# Design review: a minibinder against a sigma factor region 4 domain

The target is an RNA polymerase sigma factor 70 region 4 type 2 domain-containing protein from Myxococcota. Region 4 is best known for recognizing the −35 element of bacterial promoters.

Target sequence: MRAVTNVHELELALPESRRVPETTELGALFREHAQFIARSLRRLGVPASDVEDTVQEVFVVASRKIDAIEAGSARAFLYGTAMRVASNARRVDRRTQARRAEAPIERAEVEIDRGPTPEELIERRHARAALDAVLETMTVEMRAVFTLFELEEMTTSEIASFLGVPAGTVSSRLRRAREHFDEQVRELQARIEREGHTT

Starting binder, a 77-residue minibinder: SEELKKLIEEIKEEIKEYDPEVSELAIEILERAVENEFDLENMFEMLENMIETAESKEELKKKLQKWLNFFELIEEQ

Folding the sequences together gives this model.
Amino acid sequence: MRAVTNVHELELALPESRRVPETTELGALFREHAQFIARSLRRLGVPASDVEDTVQEVFVVASRKIDAIEAGSARAFLYGTAMRVASNARRVDRRTQARRAEAPIERAEVEIDRGPTPEELIERRHARAALDAVLETMTVEMRAVFTLFELEEMTTSEIASFLGVPAGTVSSRLRRAREHFDEQVRELQARIEREGHTT
Amino acid sequence: SEELKKLIEEIKEEIKEYDPEVSELAIEILERAVENEFDLENMFEMLENMIETAESKEELKKKLQKWLNFFELIEEQ
Repeated sequence: MRAVTNVHELELALPESRRVPETTELGALFREHAQFIARSLRRLGVPASDVEDTVQEVFVVASRKIDAIEAGSARAFLYGTAMRVASNARRVDRRTQARRAEAPIERAEVEIDRGPTPEELIERRHARAALDAVLETMTVEMRAVFTLFELEEMTTSEIASFLGVPAGTVSSRLRRAREHFDEQVRELQARIEREGHTT
Repeated sequence: SEELKKLIEEIKEEIKEYDPEVSELAIEILERAVENEFDLENMFEMLENMIETAESKEELKKKLQKWLNFFELIEEQ
């Protein structure tokens, strides 16, 4: 804990001339965007165990096209790459899940055992787990629009420019994603009420 | 800088409980992150996640080596 705080303070103390070394544009892109890409990959469906490798893959792709990335569009380029990589990862995961789906349905009880941790569990952890469960049932395109709107607080116009799709497409996807989200939240709340009623 | 090296030594104390080869690779990643002015908090969290989610020591060492290779790409670019 203390080491994390000290790291932040030390980064702020670095001289300006050292903060921007005459290093590579790839280094500058990674420094500026890696955190955004990492959280975006999780929101797009990349499993936690694969996030770091996937971040690396996104930036390796960017290194091959570094000269074609305009300063104002780097984040959009990286996000588009992340969407394509996340879509591939979900296709591989679906093949694995299909094999597992042929197994007996005993896993429901294992999930119960793995369910919500004790109340020392932070409210943030519960909210994140609920969000992940709802997102798991969305397409990558719906996840993109929903999380950019709700979590990055982008307007639909900004999202349309960012993703390179018509604004009507953004509005349609967002509406479907919000309806899906609301339905899943109601279902989750009903489940929680049944479990609390057994007290 | 001297302050950054001191911070890295404190982080070394936190990860010494891991396998020595893993610790050495992780520390090199953090040192390179400092030299490239990357966010150390984020890099440390990434290292922790890789350590906690890897299925074997061999898999973990391969992932860590891939990150060192990536830093070489950054420095060459």

Everything below, structures and outcomes alike, was computed; no assay was run, and whether any of these designs really binds is unknown.

The site was a greasy groove with a charged rim. On the target, Leu26, Phe30, Phe59 and Val60 supplied the hydrophobic surface, Glu52 and Asp53 an acidic edge, and Arg18 and Arg31 a basic one. The binder covered it mainly with helices 3 and 4. Phe70, Leu73 and Ile74 of helix 4 lay over the greasy part, Trp67 reached Phe30, Glu52 and Gln56, and Lys63 sat near the acidic edge. Helix 3 added Met43, Met46, Asn49 and Met50. Each mutant below was compared with the best design so far, which at first was the starting binder.

## 1. L7V + E75P

Leu7, in binder helix 1, had no steady contact with the target. Glu75, near the end of helix 4, only brushed the target's Thr24. The first substitution trimmed a hydrophobic side chain; the second put proline into a helix.

For this variant, the predicted affinity showed a large loss, and the best design so far stayed in place. The model gave no reliable placement, so new contacts could not be read. Proline commonly disrupts helices, which may have mattered here, but the two changes were not separated.

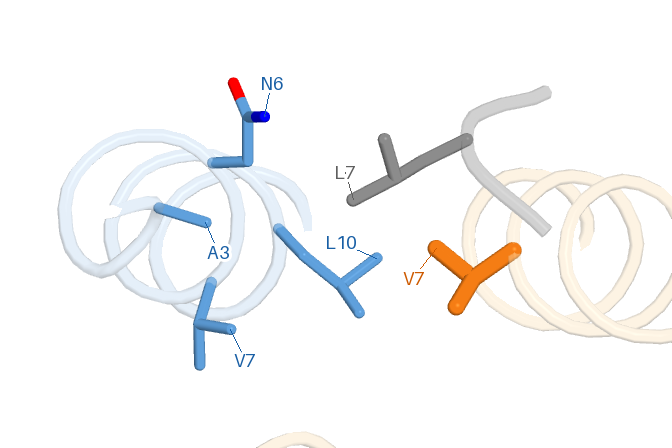
Close-up of L7V, with the old side chain gray, the new one orange, and target residues Ala3, Asn6, Val7 and Leu10 blue. In every panel, a dashed line is a polar contact in that particular model; the text follows the consensus of the predictions, so the two can differ.

## 2. E37G + M46Y

Glu37, in the loop before helix 3, lay at the edge of contact with the target's Arg18, Val20 and Arg31. Met46, in helix 3, rested against the target's Glu52.

Taken on its own, this pair appeared to disfavor predicted binding strongly, and it was not carried forward. The binder's position could not be modelled with confidence. Glycine removed a negative charge close to two arginines, a plausible part of the loss, though M46Y could equally have contributed.

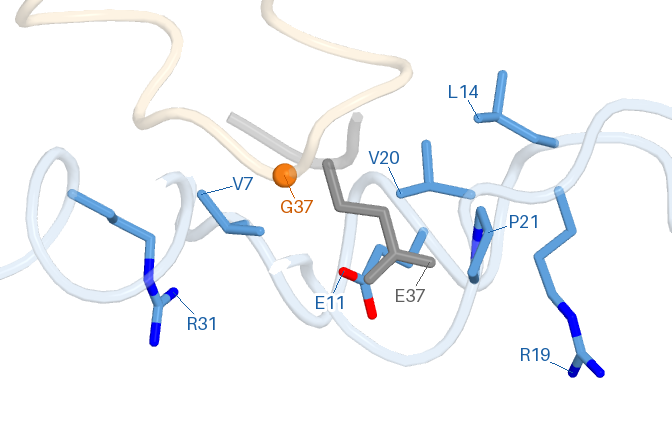
Close-up of E37G beside target residues Arg18's neighbor Arg19, Val20, Pro21 and Arg31, with Val7, Glu11 and Leu14 also drawn.

## 3. E37W + F70M

Glu37 came up again, this time replaced by a large aromatic. Its partner was Phe70 in helix 4, which was buried against the target's Phe30, Gln56, Phe59 and Val60.

On the matter of E37W + F70M, predicted binding suffered badly, and the mutant was set aside. With no dependable pose, the new contacts stayed unknown. Methionine is hydrophobic but not aromatic, so it may have matched the two target phenylalanines less well; the lost charge at position 37 is another candidate.

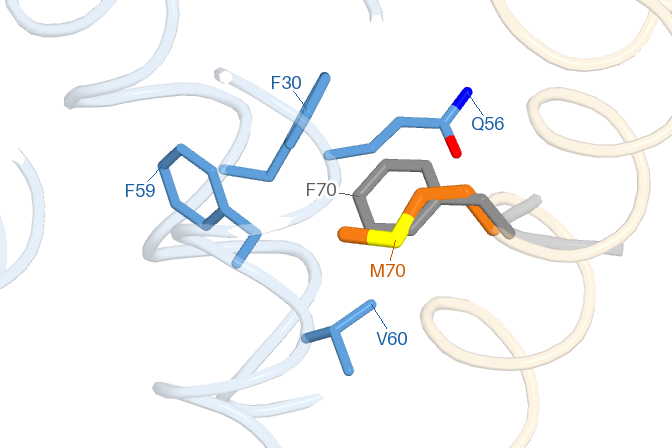
Close-up of F70M with target residues Phe30, Gln56, Phe59 and Val60.

## 4. K63R + Q77D

Lys63, in helix 4, used its side chain to hydrogen-bond the backbone of the target's Ser49. Gln77, the binder's last residue, rested on the target's Leu26.

Note on K63R + Q77D: predicted binding went down, a plain loss, so the earlier design was kept. Arg63 held the Ser49 bond and added salt bridges to the target's Glu52 and Asp53, while Asp77 lost steady contact. The pose moved, and Ile74 exchanged Phe30 for Gly27. Placing a charge beside greasy Leu26 may have hurt, but the extra salt bridges clearly did not rescue the pair.

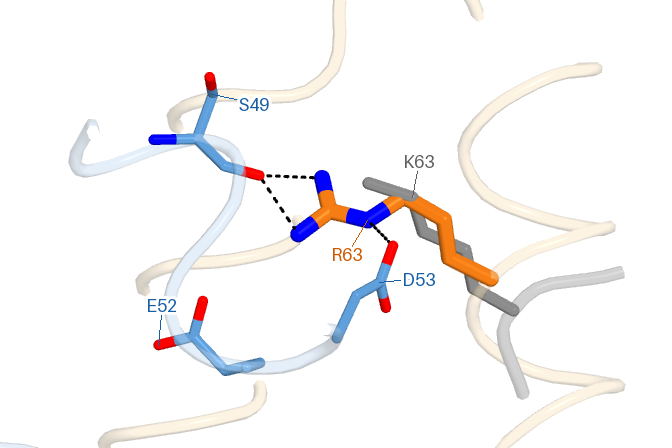
Close-up of K63R with target residues Ser49, Glu52 and Asp53.

## 5. E14R + E75G

Glu14, in helix 1, made no steady target contact. Glu75, still glutamate in the best design so far, grazed the target's Thr24.

The outcome of E14R + E75G was a modelled complex about as stable as before; the substitutions were not kept. Arg14 also found no steady partner, and Gly75 merely grazed the target's Thr23. The pose shifted, with Phe38 and Ile74 gaining Gly27 and Gln77 losing Leu26. Both positions sat at or beyond the edge of the interface, which probably explains the small effect.

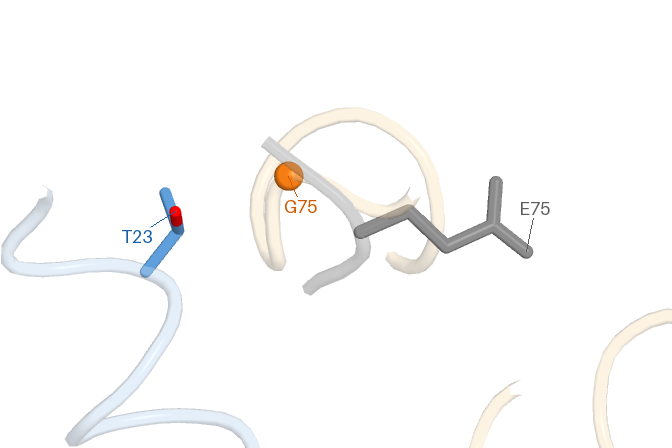
Close-up of E75G with target residue Thr23, the old binder laid onto the new pose.

## 6. L4A + L40I

Leu4, near the start of helix 1, packed against the target's Leu10. Leu40, in helix 3, had no steady target contact, and isoleucine kept it hydrophobic.

For the variant L4A + L40I, predicted affinity came out at parity, and the best design so far was retained. Ala4 no longer reached the target. After a shift in pose, Phe70 gained Leu26 and Ile74 gained Gly27, while Ile74's backbone bond to Thr24 and Gln77's contact with Leu26 disappeared. The gains and losses may have offset one another.

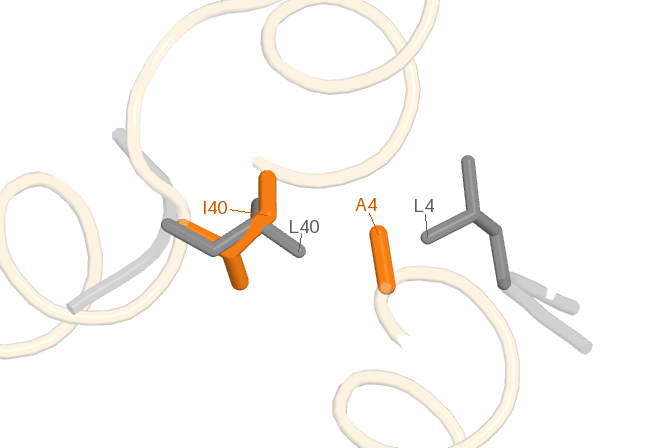
Close-up of L4A and L40I, the old binder laid onto the new pose, with no target residue near enough to be drawn.

## 7. E35S + K66R

Glu35, at the end of helix 2, lay loosely near the target's Arg18. Lys66, in helix 4, was marginally in reach of the target's Asp53 and Gln56.

Taken on its own, the pair appeared to be neutral for predicted binding, and neither change was adopted. Ser35 stayed loosely placed near Arg18 and Pro21, while Arg66 formed a salt bridge with Asp53. Opposite charges suit each other there, yet any benefit was either small or offset elsewhere.

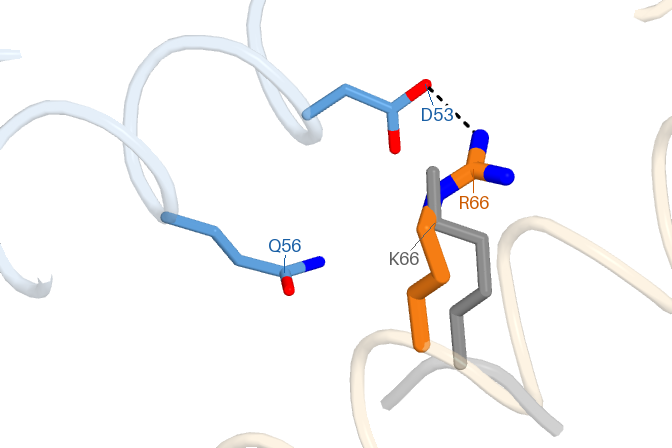
Close-up of K66R with target residues Asp53 and Gln56.

## 8. L40M + K63E

Leu40, away from the target, became another flexible hydrophobic residue. Lys63, whose side chain bonded the backbone of the target's Ser49, had its charge reversed.

On the matter of L40M + K63E, predicted binding suffered heavily, and the design was left as it was. No trustworthy pose emerged. A glutamate near the target's Asp53 would be expected to meet repulsion, the likelier reason, although L40M was not tested apart.

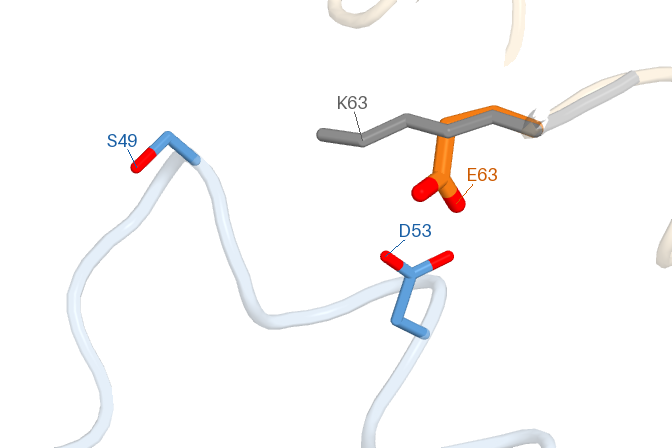
Close-up of K63E with target residues Ser49 and Asp53, the variant laid onto the earlier design's pose.

## 9. E41T + F70Y

Glu41, in helix 3, had no steady target contact. Phe70, in its pocket of Phe30, Gln56, Phe59 and Val60, gained a hydroxyl.

Note on E41T + F70Y: predicted binding went down by a large margin, and the best design so far stood. The mutant's placement was too uncertain to interpret. Tyrosine keeps the ring but adds a polar group, which may be poorly tolerated among so many hydrophobic neighbors.

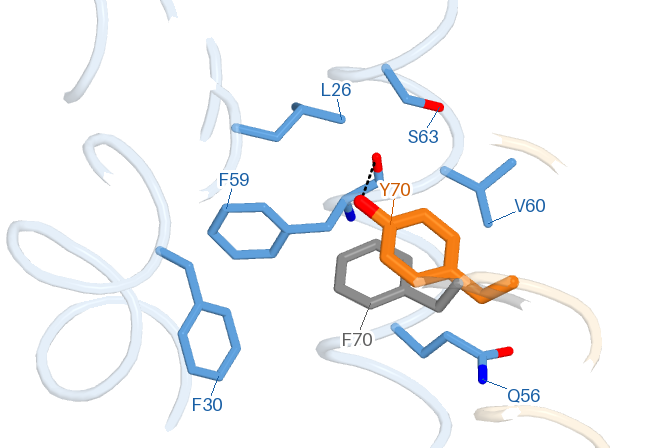
Close-up of F70Y with target residues Leu26, Phe30, Gln56, Phe59, Val60 and Ser63.

## 10. I11F + F70M

Ile11, in helix 1, had no steady target contact and became a bulkier aromatic. Phe70 was again changed to methionine, now with a different partner.

The outcome of I11F + F70M was a strongly destabilized complex in the prediction, and nothing was carried forward. Again the modelled pose could not be trusted. F70M had now accompanied two large losses, which fits a need for an aromatic ring there, but in neither case was it tested alone.

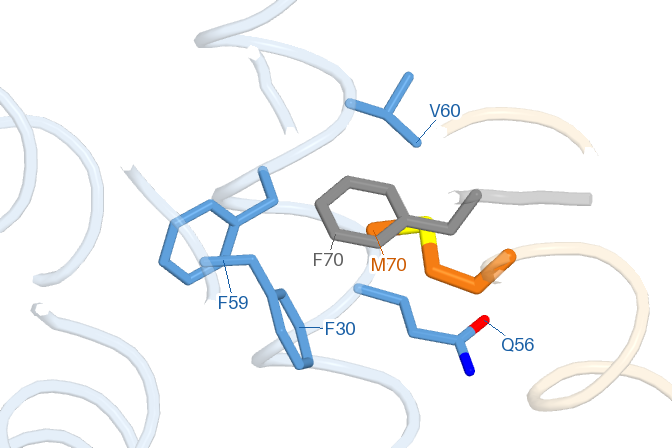
Close-up of F70M, here paired with I11F, with target residues Phe30, Gln56, Phe59 and Val60.

## 11. E10V + L73I

Glu10, in helix 1, had no steady target contact. Leu73, in helix 4, packed on the target's Leu26.

For the variant E10V + L73I, predicted affinity was at parity, and the existing design was kept. Val10 remained clear of the target, and Ile73 touched Leu26 only lightly after a small shift. Both side chains at position 73 are hydrophobic and similar in size, consistent with so little change.

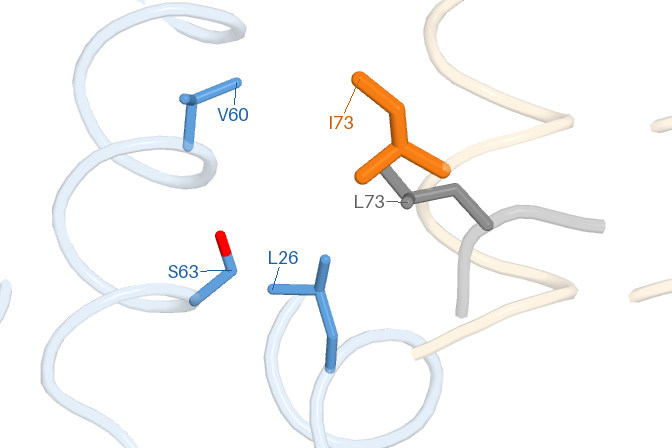
Close-up of L73I with target residues Leu26, Val60 and Ser63.

## 12. E17K + E45D

Glu17, in helix 1, and Glu45, in helix 3, both lacked steady target contacts. One substitution reversed a charge; the other shortened an acidic side chain.

Taken on its own, this pair appeared close to neutral for predicted binding, and the best design so far did not change. Neither new residue gained a steady contact. The pose shifted enough for Ile74 to trade Phe30 for Gly27. The distance of both sites from the target probably accounts for the result.

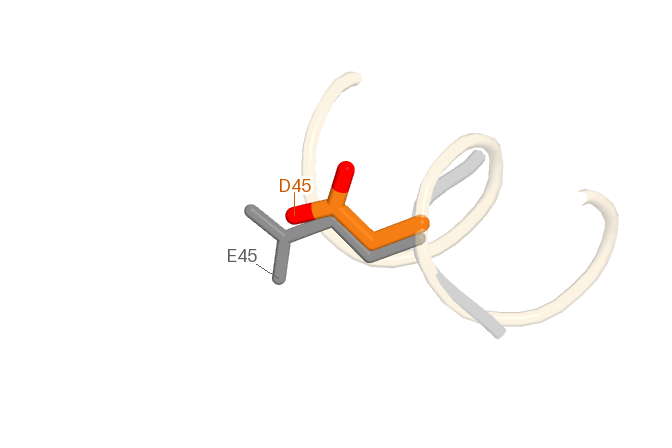
Close-up of E45D, the old binder laid onto the new pose, with no target residue near enough to be drawn.

## 13. D39Y + I74Y

Asp39, in the loop before helix 3, had no steady target contact. Ile74, in helix 4, packed on the target's Leu26 and Phe30, and its backbone hydrogen-bonded Thr24.

On the matter of D39Y + I74Y, predicted binding suffered severely, and the pair was dropped. The model could not place the binder confidently. Tyrosine is larger and more polar than isoleucine, so it may not have fitted the greasy spot at position 74; D39Y remains a possible contributor.

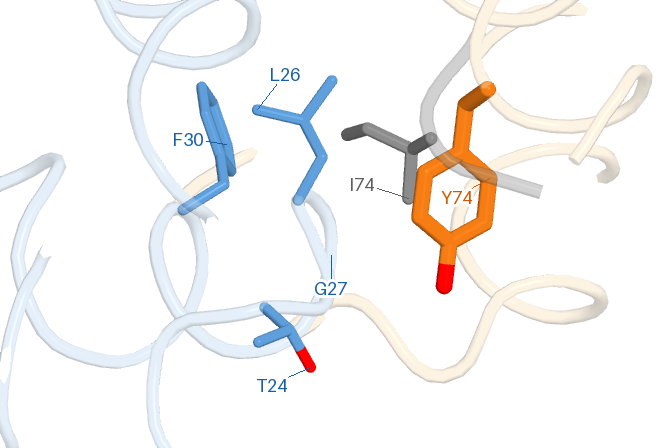
Close-up of I74Y with target residues Thr24, Leu26, Gly27 and Phe30.

## 14. D39N + L73F

Asp39 returned, this time losing its charge with little change in size. Leu73, resting on the target's Leu26, was enlarged to phenylalanine.

Note on D39N + L73F: predicted binding went up, and this mutant became the best design so far, with both substitutions carried forward. Phe73 kept Leu26 and added Val60 and Ser63. Elsewhere, Val34 gained Leu14 and Phe71 gained Phe30. The larger hydrophobic surface at position 73 is the likelier source, since Asn39 made no steady contact, though D39N was not ruled out.

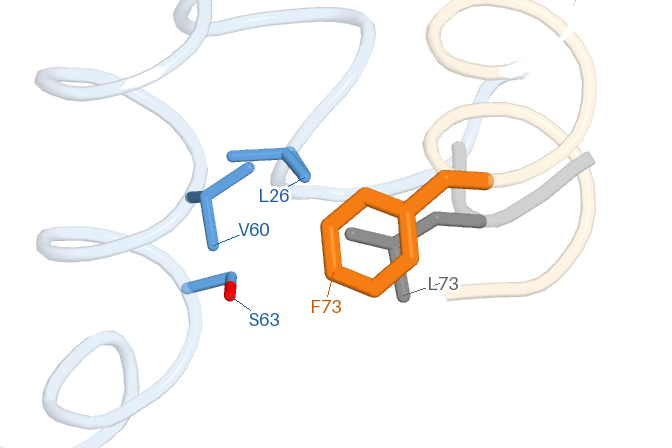
Close-up of L73F with target residues Leu26, Val60 and Ser63.

## 15. E35V + F44Y

Glu35 still only skirted the target's Arg18. Phe44, in helix 3, had no steady target contact, and tyrosine added a hydroxyl.

The outcome of E35V + F44Y was a predicted complex of about unchanged stability, so the design from the previous round stayed. Neither new side chain made steady contact, and Val34 lost Leu14 as the pose shifted. With serine also neutral in an earlier pair, the charge at position 35 seemed to matter little.

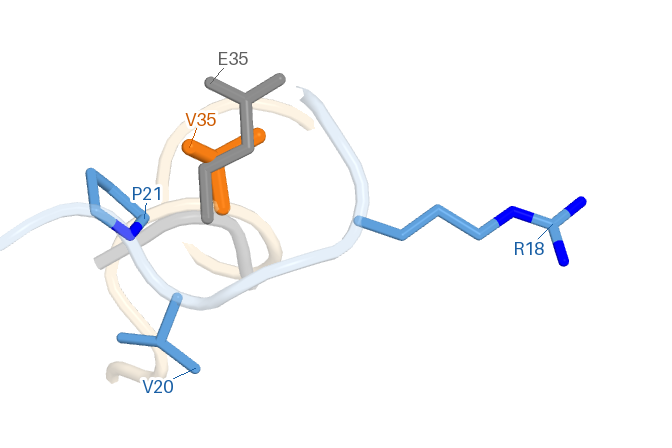
Close-up of E35V with target residues Arg18, Val20 and Pro21.

## 16. N42F + W67Q

Asn42, in helix 3, packed on and hydrogen-bonded the target's Gln35. Trp67, in helix 4, packed on Phe30, Glu52 and Gln56. One substitution added an aromatic and the other removed one.

For the variant N42F + W67Q, the prediction showed an affinity gain; both changes were carried forward in the new best design so far. Phe42 packed on Ala34, Gln35 and Ala38, while Gln67 hydrogen-bonded Gln56. Lys66 also packed on Asp53. Phe42 plausibly suited the two alanines and Gln67 its polar partner, but their shares cannot be divided.

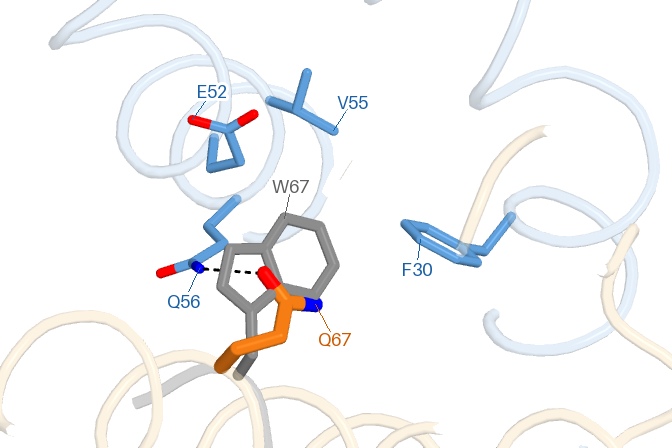
Close-up of W67Q with target residues Phe30, Glu52, Val55 and Gln56.

## 17. N36Y + E45K

Asn36, in helix 2, hydrogen-bonded the target's Arg31 through its backbone. Glu45, in helix 3, came just within reach of the target's Gln35.

Taken on its own, the pair appeared to disfavor predicted binding by a wide margin, and the previous best was retained. No secure pose was available. Tyrosine's bulk may have disturbed the close approach at position 36, but the contacts do not settle the cause.

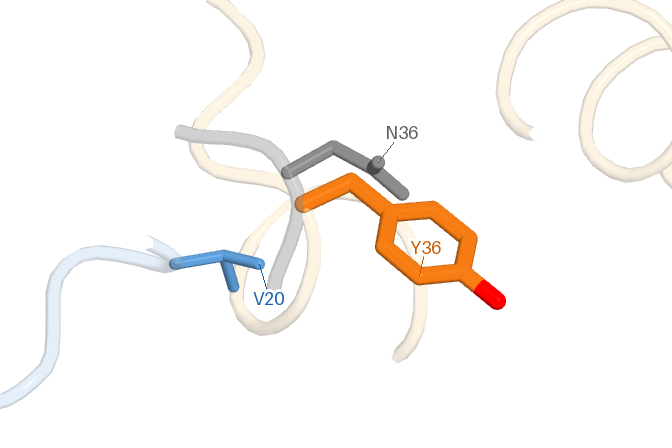
Close-up of N36Y with target residue Val20, the variant laid onto the earlier design's pose.

## The final design and what this target wants

The overall best was the mutant from trial 16, predicted to bind far better than the starting design. It carried D39N, N42F, W67Q and L73F.

Final binder: SEELKKLIEEIKEEIKEYDPEVSELAIEILERAVENEFNLEFMFEMLENMIETAESKEELKKKLQKQLNFFEFIEEQ

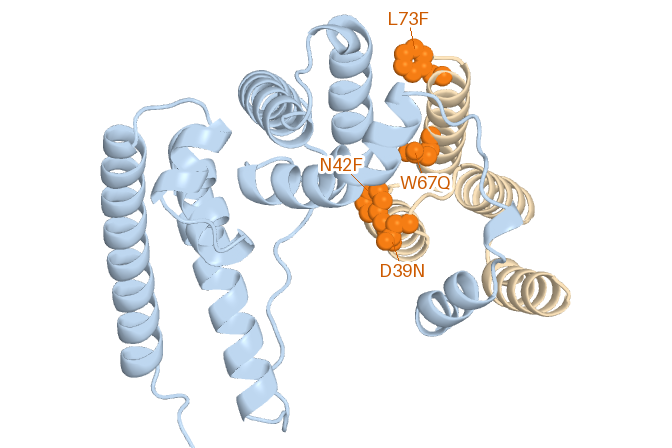
The whole final complex, target pale blue and binder pale orange, with the side chains that differ from the start shown as orange spheres.

The predictions favored a hydrophobic helix 4 over the target's Leu26, Phe30, Phe59 and Val60. Position 70 is best left as phenylalanine: methionine and tyrosine both appeared only in pairs that lost heavily. Position 73 tolerated isoleucine, but phenylalanine came with a gain and wider contact. Position 74 held isoleucine throughout, and its one tyrosine mutant fared badly, with D39Y alongside.

Near Glu52 and Asp53, the binder wants positive charge. Lysine at 63 remains the safest choice, since glutamate accompanied a large loss and arginine a smaller one, each with a partner. At 66, lysine and arginine looked equivalent. At 67, glutamine toward Gln56 was acceptable alongside Phe42, which offered a hydrophobic face to Ala34 and Ala38.

Glu37, close to Arg18 and Arg31, is worth keeping; both replacements sat in heavily losing pairs. Asn36 and Met46 also deserve caution, on the evidence of one pair each. Contact alone was a poor guide: Leu4 lost its contact without a predicted penalty, and added salt bridges did not guarantee a gain. Avoid proline late in helix 4, polar groups in the greasy groove, and negative charge facing the acidic edge. Test the paired substitutions singly before relying on any one of them.